Mutations in a minibinder against a Mov34/MPN/PAD-1 family protein

The target is a Mov34/MPN/PAD-1 family protein from Capnocytophaga.

Target sequence: MEFEVNETQFKIDNSVFKIFKKYIQDDNKKEESGGVLVGKVYDNHIEILDCSEPTKFDKRSRYDFNRSFKSAQEFIDMKFKSSQGKEIYLGEWHTHPENNPKPSMPDLKNFEKSLKNNILNSNTHFMIIVGITSIYIGVYVDKKQVDNLSISNEIVYMKVNF

Starting binder sequence: GYEAEIFLFPGLDSFEAELRREGSDEPLFRIKVKLRRLDDGSFRIERLRLFDPDGDEVTPDLTPDEAAAVEEVAAIGLAAFNAVRASR

Computed backbone of the complex, before any changes:
């Protein structure tokens, strides 16, 4: 699925949406989930190709997700190596239990802190919040949010053989 | 035979599919379909675009089997899209 926000062109691979659907907090027993985003940076667009999933080393509750740094780094390193250096860290995702999520002040501050405190291979990054009926996408250039959008999370997946 | 993974986007009047030969892990084509709403509330295909596995739009010389597979995916996706929208 292709997007343009503030002259930033980017794609989210359908496999990423498939992962997001697994973790939608549409049941009051579902814990907050999250992970990191990886993909490729081209001259004129960016492709978000994969994301990590929660691990047993993460700390989760209904309203909180503390991603294991070690598990996240291992995922990033594996994708970088398997892509011969072409797939890099592009940001993070997490879930919210509301229909139309917006980032909290802590969400914004923590993500900006993460971008400032880490060595980054791209000038563009994404903070994605997966709600029940919509997805918030924050676009960051040079560690600052330059724009955001919300898209419908109404995605129906099916597999057929013929 | 063939396998397809179909992603319906009801809020965008569209669907996408990844077509592959049965048993293959490699996609053959990615298919992107834009839909148009008719006066009766149903949808028809306005545009169908093919993409190679690298994401480039292509106009390939399809074999008869490949052309039939693309048509079948388009038909399945359209029917499923109309069914999802009718349930709302």

All structures and outcomes here are computed predictions, and none has been checked by experiment.

1. Could I trouble you to assess whether Glu3 to Asp turns this design into a better or a worse binder? Neither; it is predicted to stay comparable. In the binder's first strand, the shorter acid leaves the target's Lys159 and hydrogen bonds to its Asn161. Neighboring binder residues gain contacts too, without a net benefit, so the starting design remains the parent sequence, on which the next trial builds.

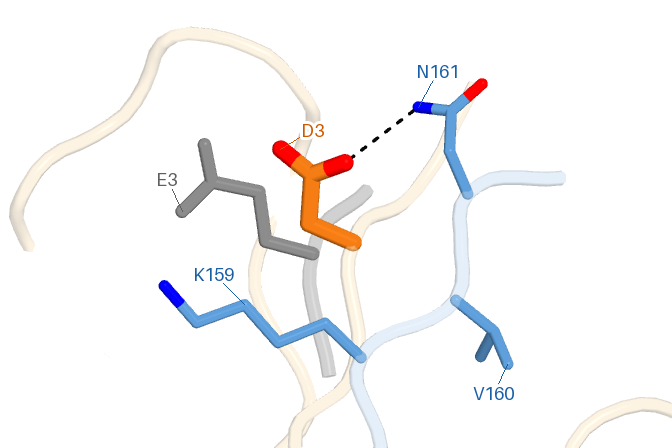
Glu3 to Asp, with the old side chain in gray, the new one in orange and target residues Lys159, Val160 and Asn161 in blue. Only one of the repeated predictions is pictured each time, with dashes for its possible hydrogen bonds; a bond that most other predictions lack is treated as absent in the text.

2. How would you describe the impact of Ile76 to Met on binding? Negligible, the prediction suggests. Isoleucine in the binder's helix rests against the target's Val160, and methionine keeps that contact while also reaching Phe162. Other binder residues already cover that ring, which may explain why the extra reach adds little. The mutation is not kept.

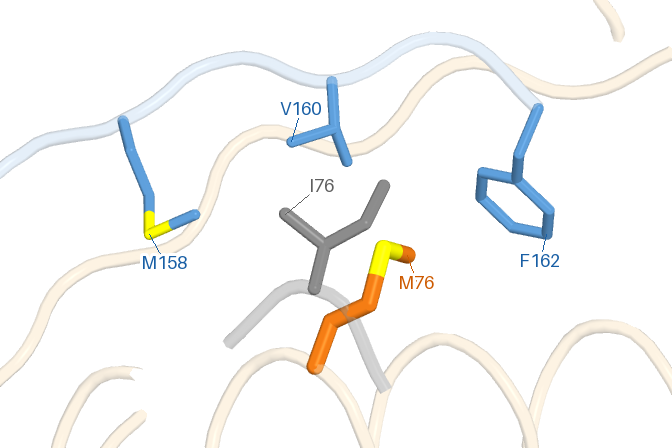
Ile76 to Met, with target residues Met158, Val160 and Phe162.

3. Please excuse the basic question, but what does Leu8 to Val do to affinity for the target? It leaves predicted affinity about the same. The smaller side chain loses its contact with the target's Val156, and binder Glu5 loses its hydrogen bond to target Tyr157. The first strand's backbone bond to Val156 survives, however, and may matter more. The parent sequence retains Leu8.

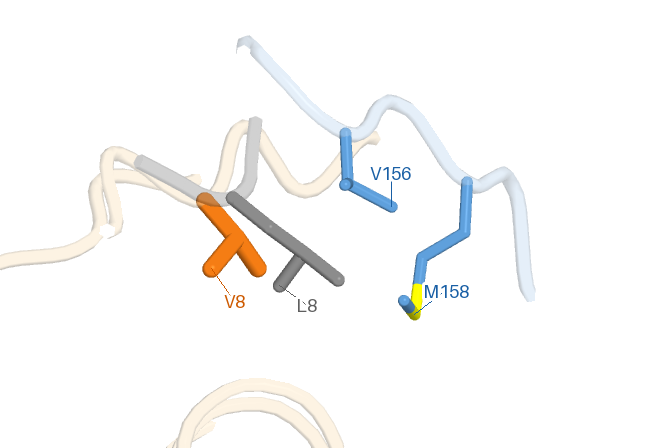
Leu8 to Val, with target residues Val156 and Met158.

4. Would you be able to tell me whether Gly11 to Ala damages the interface between this binder and the target? No, it is predicted to benefit binding. Either residue in this binder loop only grazes the target's Ser152, so contacts do not explain the gain. Alanine allows fewer backbone conformations than glycine and may steady the loop. Ala11 enters the parent sequence.

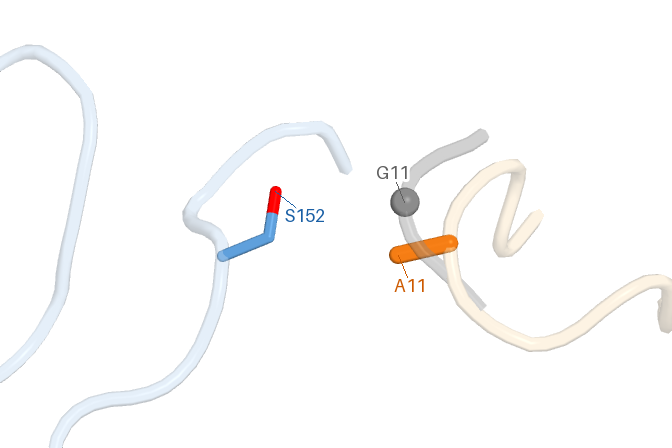
Gly11 to Ala, with target residue Ser152.

5. Could you assess whether Glu3 to Ser makes a better or a worse binder? Neither; modelled binding stays comparable. In the current parent sequence, Glu3 forms a salt bridge with the target's Lys159. Serine gives this up and touches target Asn161, while binder Glu5 picks up contact with Lys159, perhaps compensating. Glu3 stays.

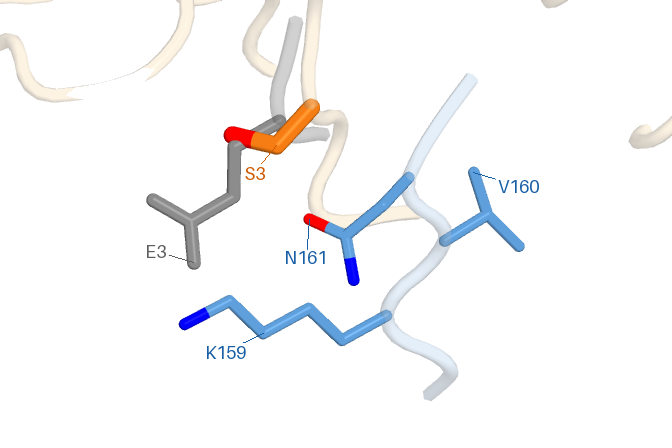
Glu3 to Ser, with target residues Lys159, Val160 and Asn161.

6. How would you describe the impact of Tyr2 to Phe on binding? Most likely negligible, as modelled. Both residues, near the start of the binder's first strand, lie against the target's Phe162 and share a backbone hydrogen bond with it. The tyrosine hydroxyl therefore seems dispensable, though the parent sequence is unchanged.

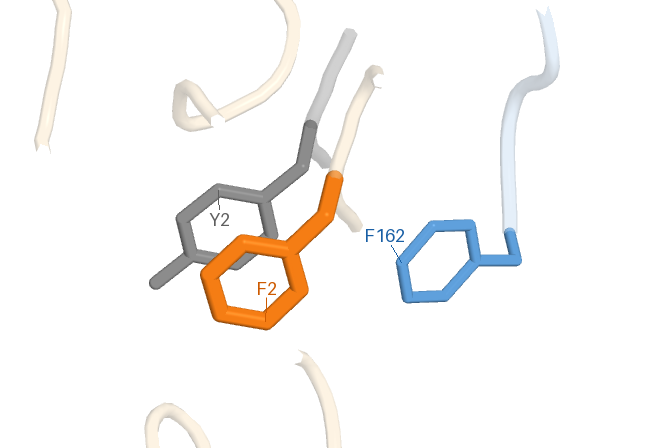
Tyr2 to Phe, with target residue Phe162.

7. What does Ala69 to Leu do to affinity for the target? Computed affinity hardly moves. This binder helix position meets the target's Phe162 with either side chain. Binder Ile76 gains contact with that ring as Leu19 loses it, and binder Phe7 parts from target Lys18. The added bulk appears merely to rearrange the packing, and it is not kept.

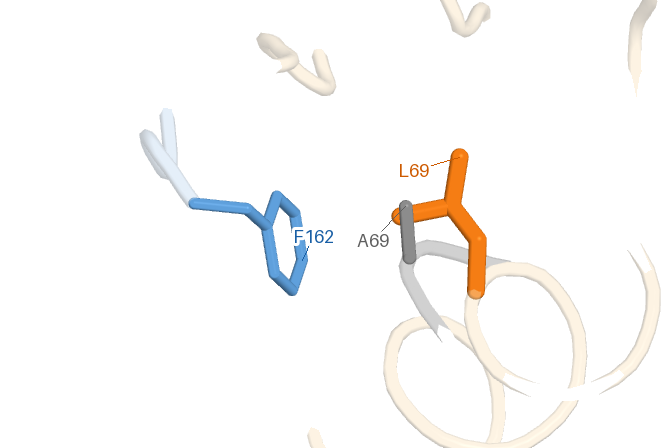
Ala69 to Leu, with target residue Phe162.

8. Would you be able to tell me whether Phe7 to Trp together with Phe9 to Ile damages the interface? Yes, binding is predicted to suffer. In the binder's first strand, Trp7 keeps the target's Asn14 and Tyr157 but trades Lys18 for Ile155. Ile9 keeps target Met1 but loses Ile155, and binder Leu19 parts from target Phe162. The original rings may fit this surface better, although neither mutation can be blamed alone. Both are dropped.

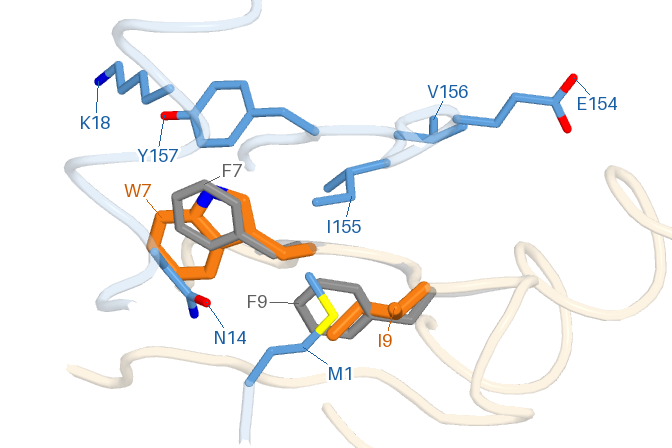
Phe7 to Trp and Phe9 to Ile, with target residues including Met1, Asn14, Lys18, Ile155 and Tyr157.

9. Could I trouble you to assess whether Val84 to Tyr makes a better or a worse binder? A better binder, according to the prediction. Valine, late in the binder's helix, contacts the target's Val156. Tyrosine preserves this while also lying against target Glu154 and hydrogen bonding to it. A long ring with a polar tip plausibly suits a spot where a hydrophobic residue adjoins an acid. Tyr84 joins the parent sequence.

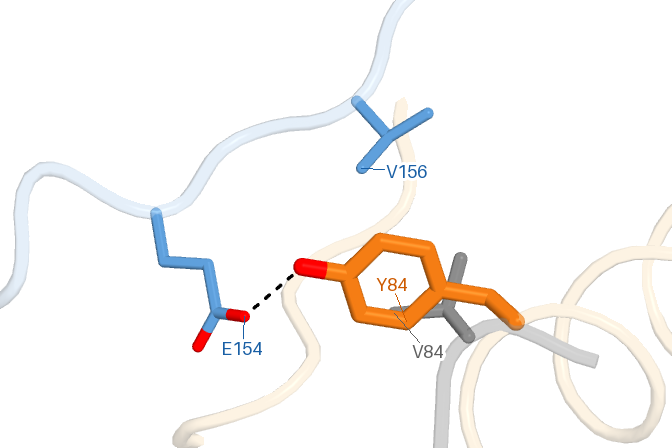
Val84 to Tyr, with target residues Glu154 and Val156.

10. How would you describe the impact of Leu12 to Tyr plus Phe29 to Leu on binding? Positive, the prediction indicates. In the binder's loop, Tyr12 retains leucine's contact with the target's Met1, settles against Ser152 and hydrogen bonds to that serine's backbone. Binder Phe9 also gains contact with target Phe17. Position 29, in the binder's third strand, has no lasting target contact before or after. Tyrosine's new anchorage is a plausible cause, but the trial does not separate the mutations. Both are carried forward.

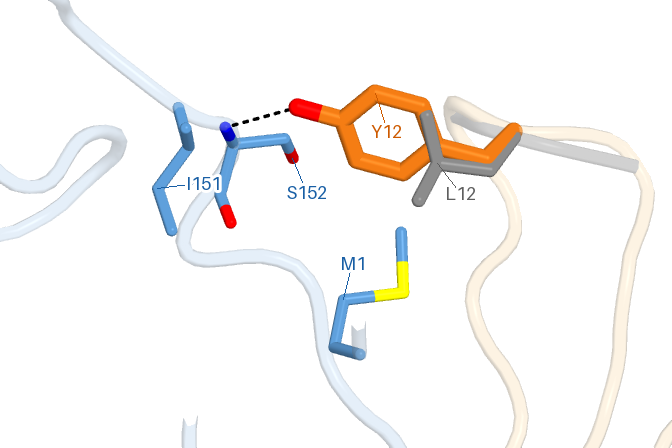
Leu12 to Tyr, with target residues Met1, Ile151 and Ser152.

11. Please excuse the basic question, but what does Gly77 to Ser do to affinity? It is expected to leave affinity about where it is. Neither residue at this binder helix position engages the target consistently, and a new contact between binder Ile6 and target Val160 brings no evident advantage. Gly77 stays.

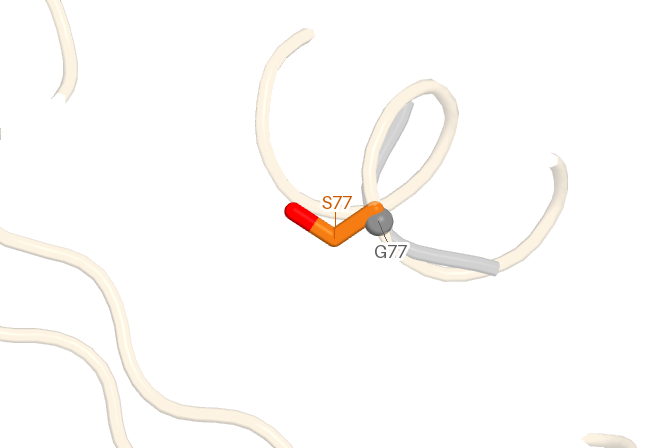
Gly77 to Ser, with no target residue near enough to be drawn.

12. Could you tell me whether Glu72 to Arg damages the interface? No, binding is predicted to hold. Both side chains lean from the binder's helix onto the target's Phe162, although binder Leu19 loses touch with it. Tolerance of the reversed charge suggests that the contact relies on the side chain's hydrocarbon portion. The parent sequence keeps Glu72.

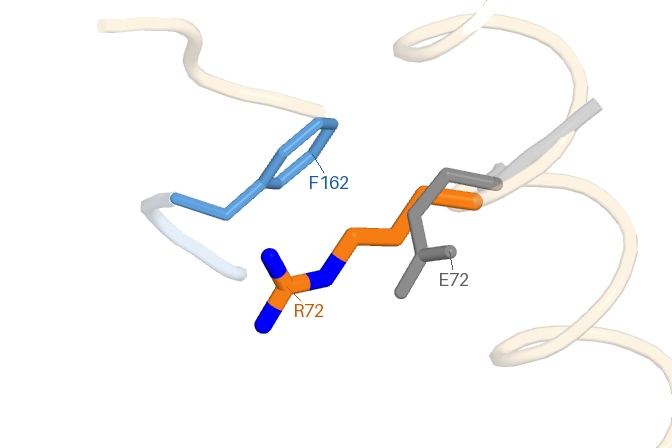
Glu72 to Arg, with target residue Phe162.

13. Could you assess whether Glu3 to Ser, now made in the current parent sequence, gives a better or a worse binder? Neither; the two are comparable in prediction. Glu3 here only skims the target's Lys159, Val160 and Asn161, so there is probably little to lose. Serine again meets Asn161, binder Glu5 gains target Lys159, and binder Leu19 loses target Phe162. The mutation is set aside.

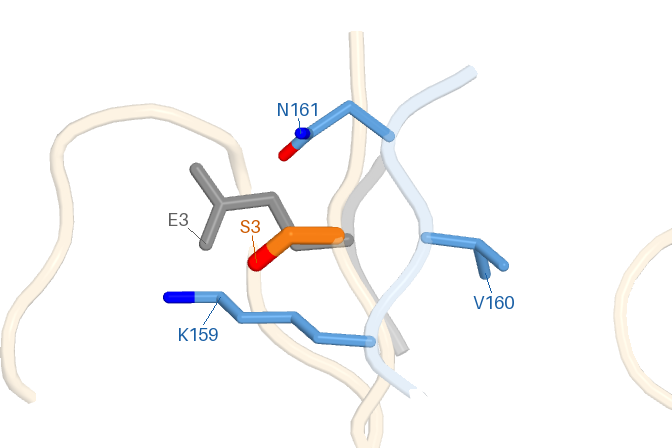
Glu3 to Ser, with target residues Lys159, Val160 and Asn161.

14. How would you describe the impact of Phe9 to Val plus Glu16 to Pro on binding? Strongly negative, as predicted. In the parent sequence, Phe9 nestles among the target's Met1, Phe17 and Ile155, and Glu16, in the binder's second strand, hydrogen bonds to target Asn14. The variant cannot be placed reliably on the target, so its contacts are unknown. Valine may underfill the hydrophobic patch, and proline, lacking a backbone amide hydrogen, may disrupt the strand. Either or both could be responsible, and neither is kept.

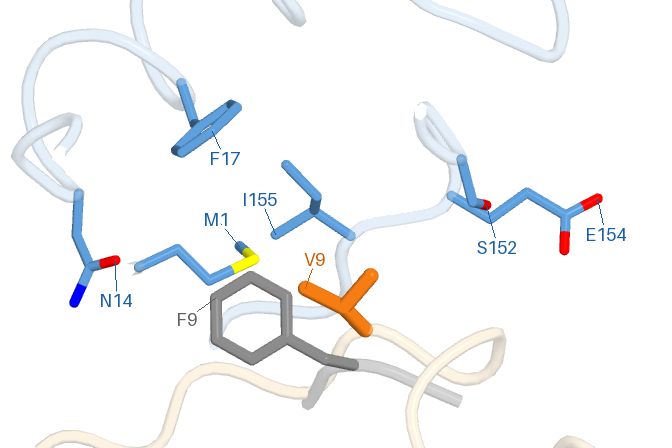
Phe9 to Val, with target residues including Met1, Asn14, Phe17 and Ile155.

15. What do Glu22 to Leu and Asp56 to Arg together do to affinity? They leave modelled affinity essentially alone. Neither of the original binder loop residues holds a contact with the target. Leu22 reaches the target's Asn161, Arg56 remains unengaged, and binder Glu5 gains contact with target Lys159. Leucine may earn little against a polar partner. The parent sequence is unchanged.

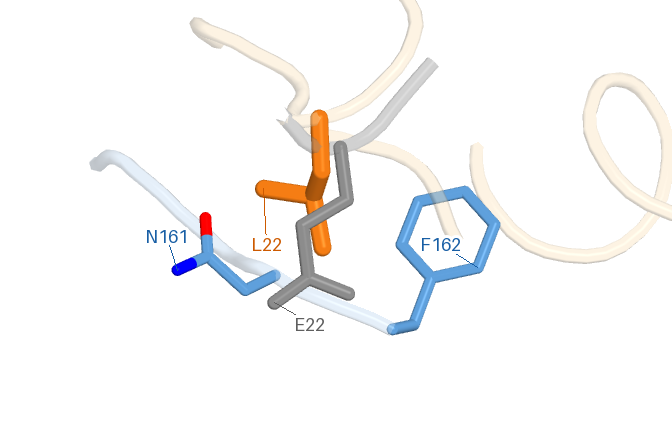
Glu22 to Leu, with target residues Asn161 and Phe162.

16. Would you be able to tell me whether Gly55 to Asn damages the interface? No, binding is expected to hold. Glycine in this binder loop just brushes the target's Lys11, and asparagine extends that faint contact to Glu47 and Leu49. Such glancing encounters are probably too weak to matter, and Gly55 stays.

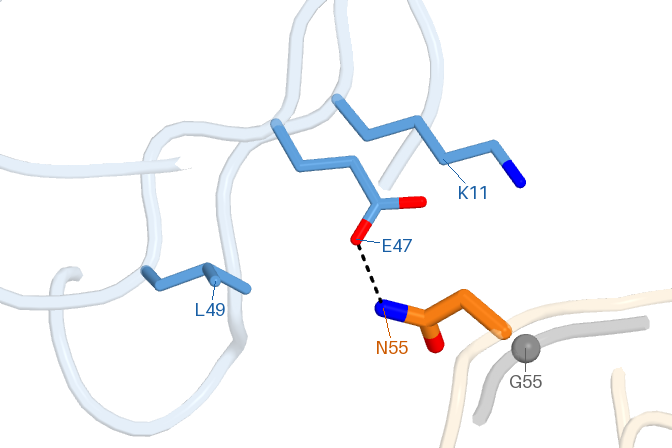
Gly55 to Asn, with target residues Lys11, Glu47 and Leu49.

17. Could I trouble you to assess whether Ala69 to Gly makes a better or a worse binder? Neither; computed binding remains comparable. Removing the methyl group leaves only marginal contact with the target's Phe162. Since leucine is also neutral here, side chain size seems to matter little at this binder position. Ala69 is retained.

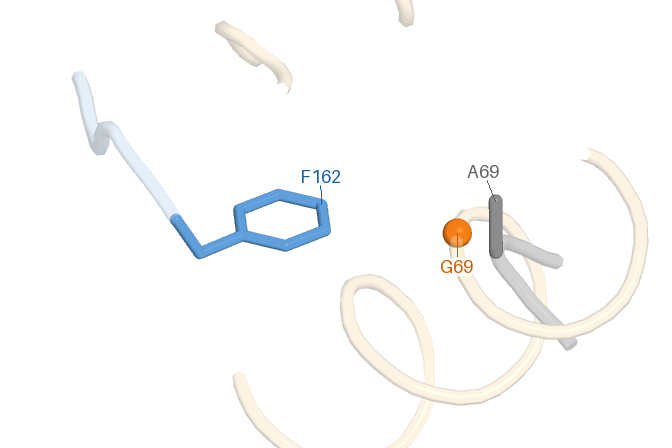
Ala69 to Gly, with target residue Phe162.

18. How would you describe the impact of Glu3 to Ser plus Asp13 to Glu on binding? Negligible, going by the prediction. Ser3 once more replaces glutamate's faint contacts with a firmer one to the target's Asn161, and binder Glu5 meets target Lys159. Binder position 13, in the second strand, keeps its charge and has no persistent target contact either way. Neither mutation is adopted.

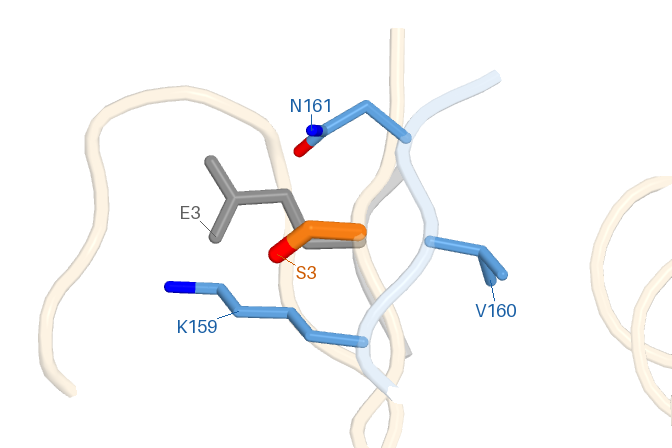
Glu3 to Ser, with target residues Lys159, Val160 and Asn161.

The best design carries Gly11 to Ala, Leu12 to Tyr, Phe29 to Leu and Val84 to Tyr. It is predicted to be a far better binder than the starting design, and its interface is modelled with confidence.

Final binder sequence: GYEAEIFLFPAYDSFEAELRREGSDEPLLRIKVKLRRLDDGSFRIERLRLFDPDGDEVTPDLTPDEAAAVEEVAAIGLAAFNAYRASR

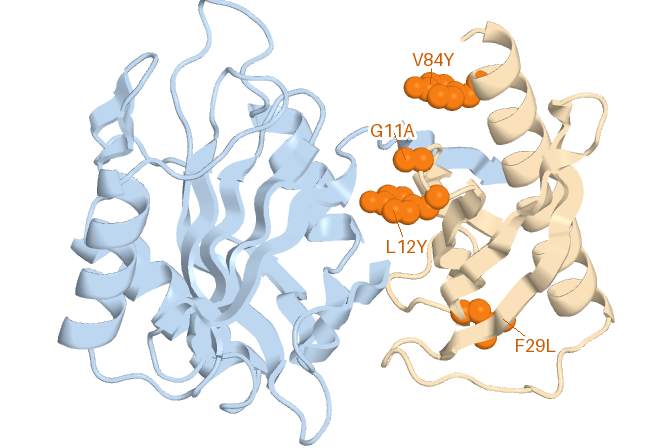
The final complex, with the target in pale blue, the binder in pale orange and the side chains that differ from the start as orange spheres.

The predictions favor a binder that pairs its first strand with the target's C-terminal strand, through backbone hydrogen bonds from binder positions 2, 4, 6 and 8 to target Phe162, Val160, Met158 and Val156. The favored side chains alongside are Phe7, against target Asn14 and Tyr157, and Phe9, against target Met1, Phe17 and Ile155. The binder's hydrophobic Val73, Ile76 and Ala80 cover the target strand from the helix. Binder Glu5, Arg30 and Lys32 form salt bridges with target Lys18, Asp13 and Glu2, and binder Glu16 hydrogen bonds to target Asn14, though no trial isolates these polar links.

The predicted gains cluster around the target's Ser152 to Val156. They favor alanine over glycine at binder position 11 and tyrosine, which can both pack and hydrogen bond, at 84 and probably at 12, where it is tested only alongside Leu29. The mutations tried around the target's Lys159 to Phe162 make little difference. The changes to avoid are the pairs that replace binder Phe9 with a smaller branched residue while putting tryptophan at 7 or, especially, proline at 16.